A nanobody against a bacterial ArsR/SmtB family transcription factor

The target, a bacterial metalloregulator of the ArsR/SmtB family: MENVLKLMKALSDETKLRIMFLLLEEELCVCELESVLGMEQSRISHALRVLRESGLISERRQAKWMFYKAADLPLALKAYLTEEAETDPRSKGDRIAASELLSSDKPRSKRCPLRDKD

The starting nanobody: QVKLQQSGGGLVQPGGSLRLSCAASESISNAYRMGWYRQAPGNQRELVATITSSGRILYADSVKGRFTISRDNAKNTVYLQMNNLEPGDTAVYYCNLLVREGGINLRPYWGQGTQVTVSS

Here is the predicted structure of the unmutated complex.
Amino acid sequence: MENVLKLMKALSDETKLRIMFLLLEEELCVCELESVLGMEQSRISHALRVLRESGLISERRQAKWMFYKAADLPLALKAYLTEEAETDPRSKGDRIAASELLSSDKPRSKRCPLRDKD
Amino acid sequence: QVKLQQSGGGLVQPGGSLRLSCAASESISNAYRMGWYRQAPGNQRELVATITSSGRILYADSVKGRFTISRDNAKNTVYLQMNNLEPGDTAVYYCNLLVREGGINLRPYWGQGTQVTVSS
Repeated sequence: MENVLKLMKALSDETKLRIMFLLLEEELCVCELESVLGMEQSRISHALRVLRESGLISERRQAKWMFYKAADLPLALKAYLTEEAETDPRSKGDRIAASELLSSDKPRSKRCPLRDKD
Repeated sequence: QVKLQQSGGGLVQPGGSLRLSCAASESISNAYRMGWYRQAPGNQRELVATITSSGRILYADSVKGRFTISRDNAKNTVYLQMNNLEPGDTAVYYCNLLVREGGINLRPYWGQGTQVTVSS
């Protein structure tokens, strides 16, 4: 019960839901999440820490960058969240912005400053 | 280097249909993302439709229900079926292939552009 409660509490937050919906489709760094969501780095980093500790996302280090994506979720949960992400207007706007950002001519290494692990 | 060759544009009346094609010079099976963007004169390029390697699809609101993106991995080709065209759909359409370049970078490849003109 404790793990399910943690997960549900994390998802009952709009910022964390927006991040979760993006990470179901994309593997993103903090700076890309800042750009898409229009939020401060510290707020995004805190939200990512909570999502990671709740088991909803995983992180991967590549050189000096940290990348985040959805964890291996139970099939029913992943399917539900994916459907909500596809039908929600706010999520659609966020996903369009992310797709446009990732397709830009500026490389990620120039777009995202080098960082130590949070 | 991946090269993208587009075809299928042209002049069409409102309500008409066109099918755009974009053939890649290399396999698209492992592309990070593929899609179609468009740019009308005086505007910024905008997303029309994208499809991921896993088959997840995203449409701009302005084209939802009228346009369909698809791909054929065997032919290394992505398609855009455009139905019930409106004058507001007039633009140059660009196909896009987003590929992992190594390290953290993704590299976009763009087709040459295909003019679509919808006029009465």

The target site includes an acidic run, E25 to E27, beside L24; a helical stretch from K92 to S103, followed by a segment reaching S109; and strands bearing R60, Q62, W65 and F67. Numbering is sequential along each chain, with no antibody scheme.

All structures and outcomes here are computed predictions, and real binding may differ. Each variant is built on the running best and compared with it, and only improvements are carried forward.

What happens when the starting binder takes Y32L+L58M+I104L? It becomes a far poorer predicted binder. Originally, binder Y32 hydrogen-bonds to target E26 and E27, L58 rests against target R95 and I96, and I104 nestles against target W65 and F67. The variant cannot be placed reliably, so its contacts offer no explanation.

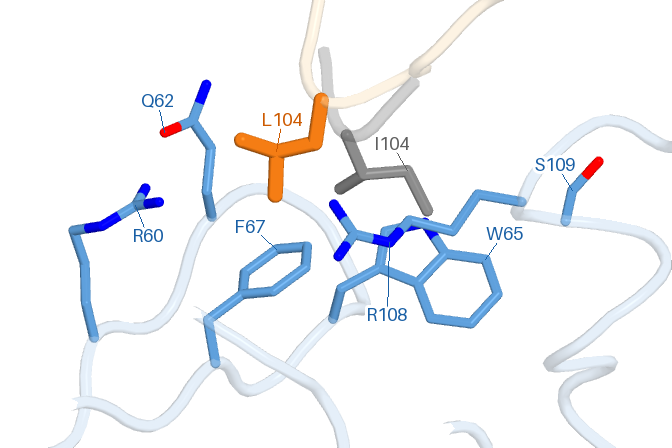
Binder I104L near target Q62, W65 and F67, with the old side chain gray, the new one orange and target residues blue. Dashes in these pictures mark polar contacts in a single prediction; some don't hold up in repeat predictions, and the text doesn't count them.

How does T52S+R56M+P108N fare? It is expected to enhance affinity greatly, and becomes the running best. Binder M56 gives up arginine's salt bridge to target E86, but removes a positive charge beside target R95 and lies against L24 and T82. Binder S52 settles against target E25. Binder N108, whose amide can donate hydrogen bonds as proline cannot, engages the target backbone from L102 to S104. Any of these may contribute.

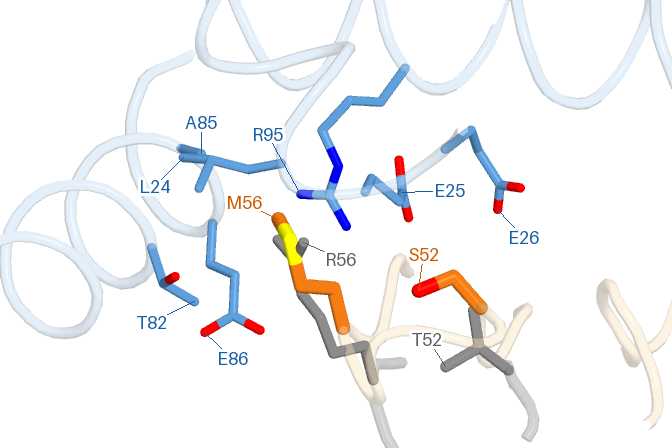
Binder R56M and T52S near target L24, E25, T82, E86 and R95.

And I57V+N108Y? This is a poorer predicted binder. Binder V57 keeps the backbone bond to target R95 and adds one to E86. Binder Y108 still touches target S103 but lacks asparagine's hydrogen bonds, plausibly the costlier change.

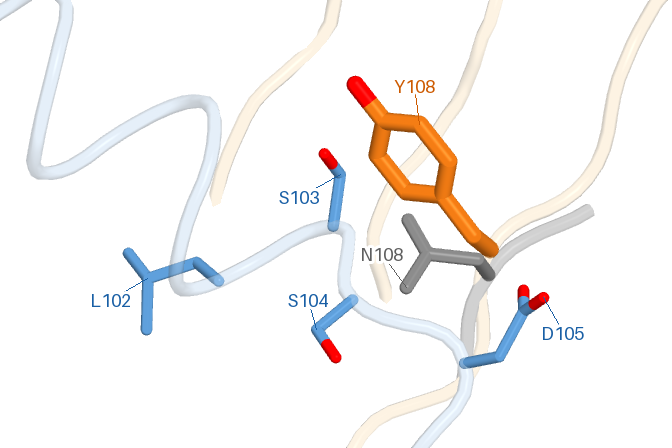
Binder N108Y beside target L102 to D105.

What should we expect from T50L+I104V? Predicted affinity falls sharply. Binder position 50 only grazes target S99, before and after. The shorter V104 keeps target W65 and F67 but no longer leans on Q62 or R108. Either substitution could be responsible.

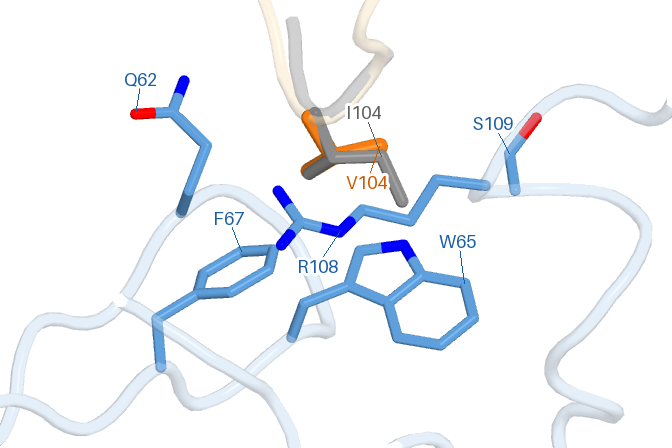
Binder I104V among target Q62, W65, F67 and R108.

Where does S53I+L58V+N108D lead? To a much poorer predicted binder, with no dependable placement. In the running best, S53 brushes target E25 and E26, L58 meets the target helix, and N108 bonds to target backbone. Aspartate cannot donate those bonds, though its share of the loss is uncertain here.

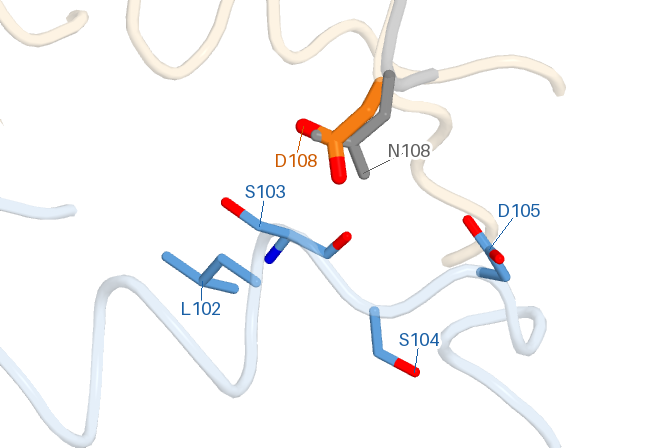
Binder N108D beside target L102 to D105.

What does R33K+G103S do? It gives a better predicted binder, and both substitutions stay. Binder K33 preserves arginine's salt bridges to target E25 and E26 and adds a hydrogen bond to target S99. Where glycine hardly reaches target Q62, the binder's new S103 sits against it and bonds through its backbone to target R60. The credit cannot be divided.

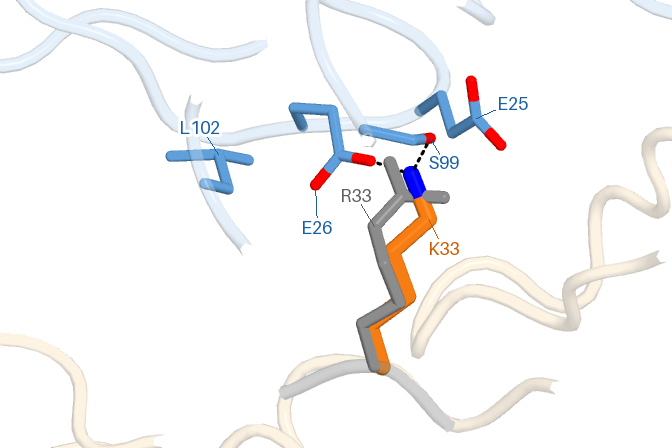
Binder R33K near target E25, E26 and S99.

How about K33E+M56R? The pair is expected to reduce affinity greatly, and yields no trustworthy complex. In the earlier arrangement, binder E33 would face acidic target E25 and E26, and R56 would return a positive charge to the vicinity of target R95. Repulsion is a reasonable inference.

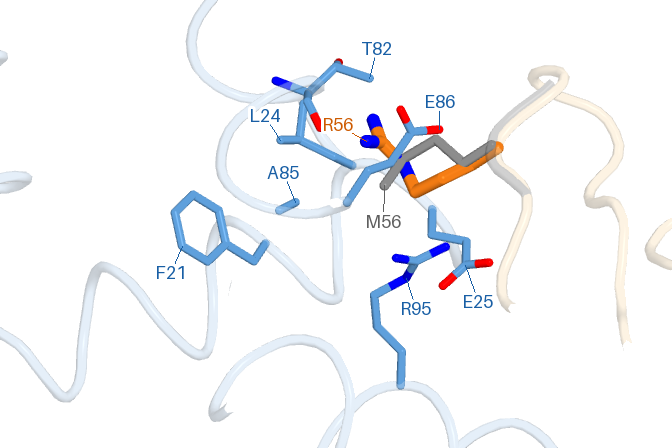
Binder M56R, laid onto the earlier design's pose, near target L24, T82, E86 and R95.

What does N108D do alone? It makes a far poorer predicted binder. The hydrogen bonds to the target backbone from L102 to S104 vanish, and the new carboxylate lies near target D105. Since the two side chains are similar in size, the lost donor and added negative charge are the likely causes.

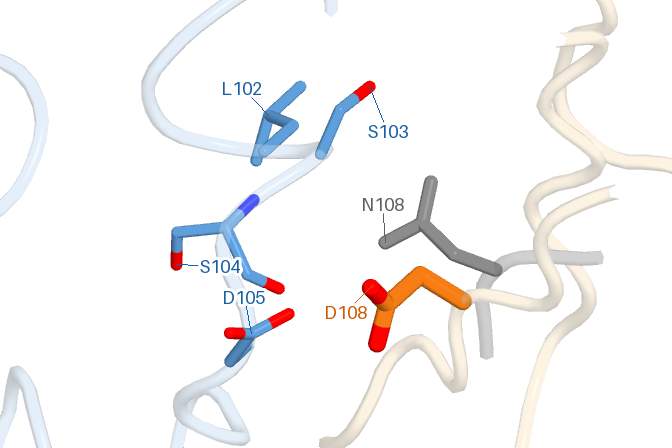
Binder N108D with target L102, S103, S104 and D105.

And I104V alone? Predicted affinity is about unchanged, and isoleucine stays. Binder V104 stops leaning on target R108 but retains its backbone bond there, along with contact to target Q62, W65 and F67. This suggests that the earlier T50L+I104V loss owes more to T50L or the combination, although the background has since changed.

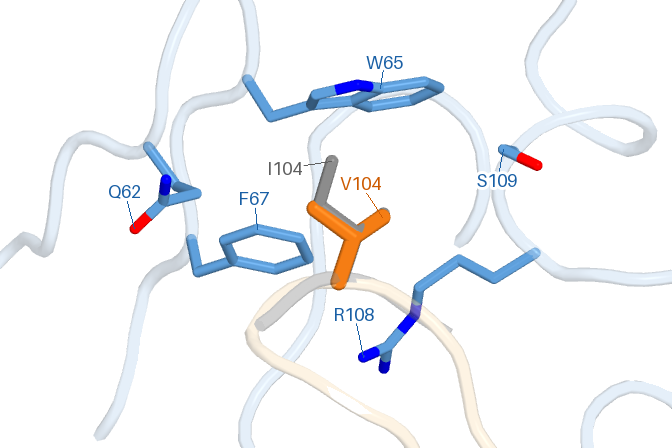
Binder I104V near target Q62, W65, F67 and R108.

What comes of L98I? It is expected to enhance affinity, and joins the running best. Binder L98 touches target L102, whereas I98 also reaches target S103, and binder Y32 now settles against target E26 and L102. Branching nearer the backbone seems to fit this end of the helix better.

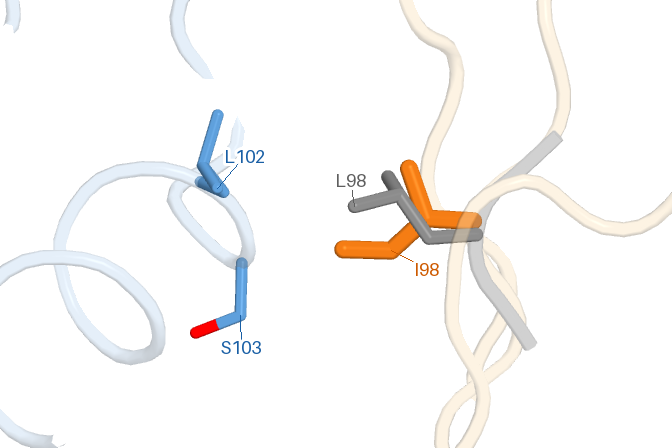
Binder L98I against target L102 and S103.

How does Y32N+N105G+L106G compare? It is a poorer predicted binder. Binder N32 only skims target E26, losing tyrosine's hold on E27 and L102. The glycines give up N105's hydrogen bonds to target R108 and S109 and L106's contact with that arginine. Smaller side chains probably leave too much of the site uncovered.

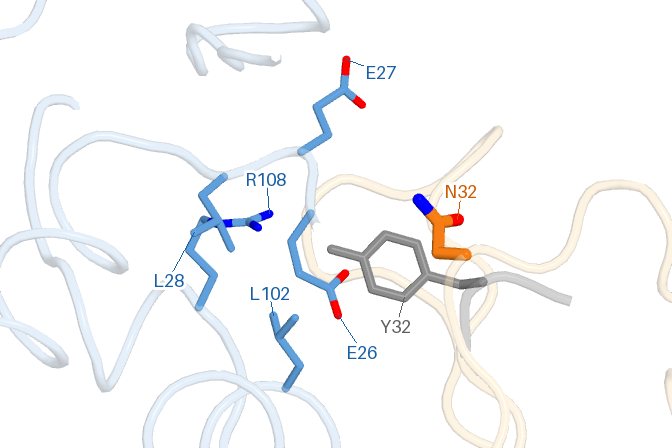
Binder Y32N near target E26, E27 and L102.

What follows from Y32D+S54E? The pair is expected to reduce affinity. Binder E54 gains a salt bridge to target K78 but loses serine's bond to the target E25 backbone. Binder D32 replaces an aromatic ring with negative charge beside target E26. These costs apparently outweigh the new bridge.

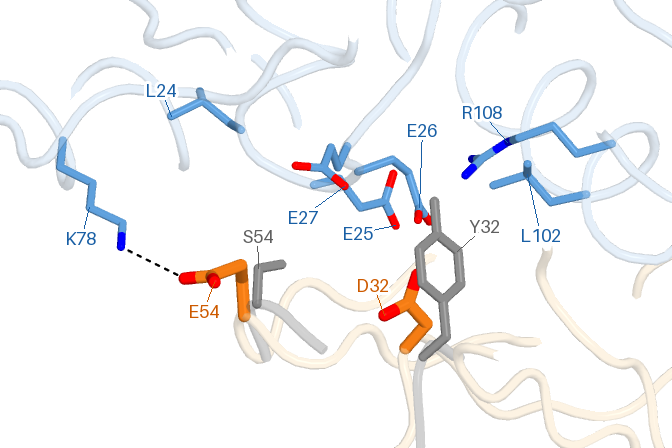
Binder Y32D and S54E near target E25, E26 and K78.

What about T50I+S54N+Y59W? Predicted binding is poorer. Binder I50 makes no lasting target contact, N54 bonds to the backbone of target L24 instead of E25, and W59 keeps the backbone bond to target K92. Binder Y32 also loosens from target E26 and L102, but no single cause stands out.

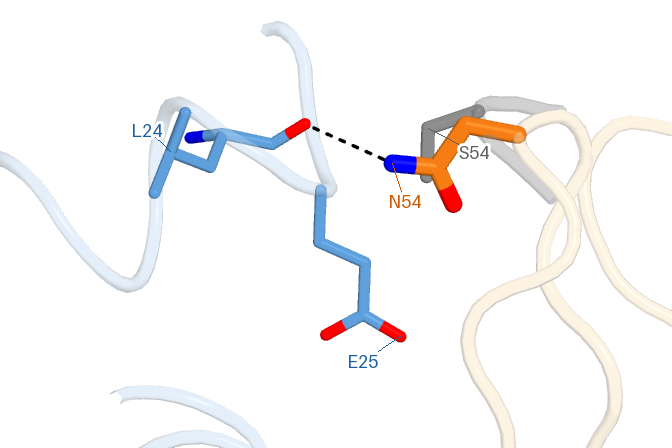
Binder S54N beside target L24 and E25.

Which way does K33R+L58R go? It is expected to reduce affinity substantially. Binder R33 keeps the salt bridge to target E26, while the bridge to E25 passes to binder R58. That arginine abandons leucine's contacts with target K92 and I96 and brings positive charge near R95, probably a poor trade.

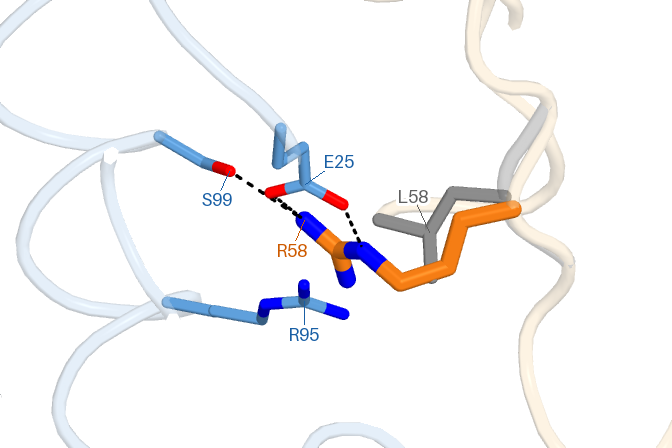
Binder L58R near target E25, R95 and S99, with the old binder laid onto the new pose.

What if S52T+M56R+N108P restores those starting residues? The result is a poorer predicted binder. Binder T52 loses serine's hydrogen bonds to target E25 and E26, and P108 loses those to the target backbone. Binder R56 forms salt bridges with target E25 and E86 but again neighbors R95. The bridges seem insufficient compensation.

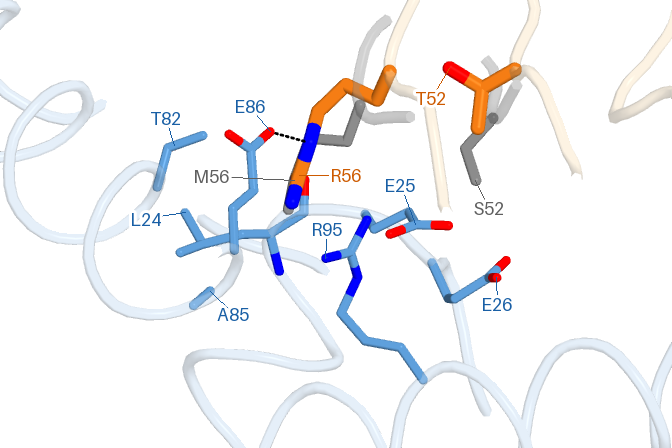
Binder M56R and S52T near target E25, E26, E86 and R95.

How does S52H+Y59Q+N108F turn out? It is a much poorer predicted binder, and its position on the target is unresolved. Binder F108 cannot reproduce asparagine's hydrogen bonds, and H52 may crowd target E25 and E26. Binder Y59 bonds to target K92 through its backbone, which glutamine could also do. Without reliable new contacts, this remains conjecture.

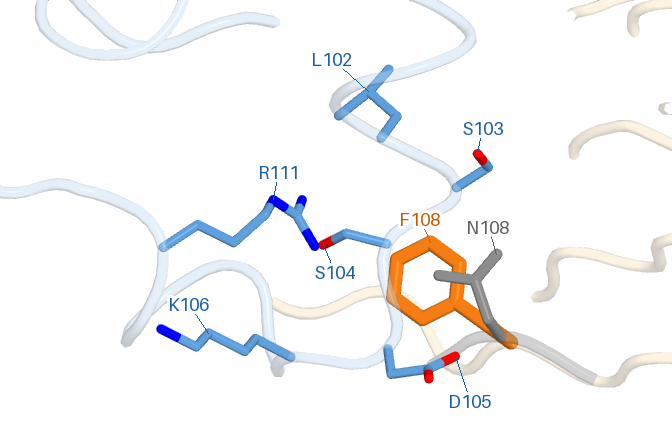
Binder N108F near target L102 to K106.

The overall best carries R33K+T52S+R56M+L98I+G103S+P108N and is a far better predicted binder than the start, with a confidently modelled interface: QVKLQQSGGGLVQPGGSLRLSCAASESISNAYKMGWYRQAPGNQRELVATISSSGMILYADSVKGRFTISRDNAKNTVYLQMNNLEPGDTAVYYCNLIVREGSINLRNYWGQGTQVTVSS

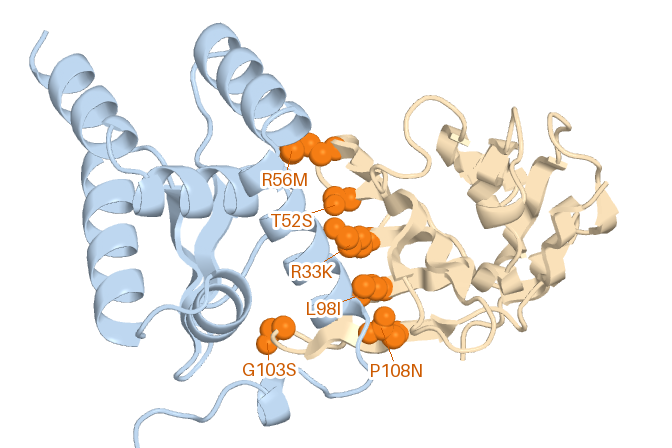
The whole final complex, target pale blue and binder pale orange, with side chains that differ from the start as orange spheres.

So what does this target want? At target E25 and E26, the predictions favor a binder with lysine at 33, small hydrogen-bonding serines at 52 and 54, and tyrosine at 32. Against the helices, they favor nonpolar side chains: methionine at 56, leucine at 58 and isoleucine at 98. Target W65 and F67 accept isoleucine or valine at binder 104, flanked by polar S103 and N105 and nonpolar L106. Binder 108 is best served by asparagine, a neutral donor to the target backbone.

Only positions 98, 104 and 108 are tested singly, so the other preferences are less certain. The predictions argue against acidic residues facing target E25, E26 or D105, arginine beside target R95, larger residues at binder 50, and trimming binder 105 and 106 to glycine.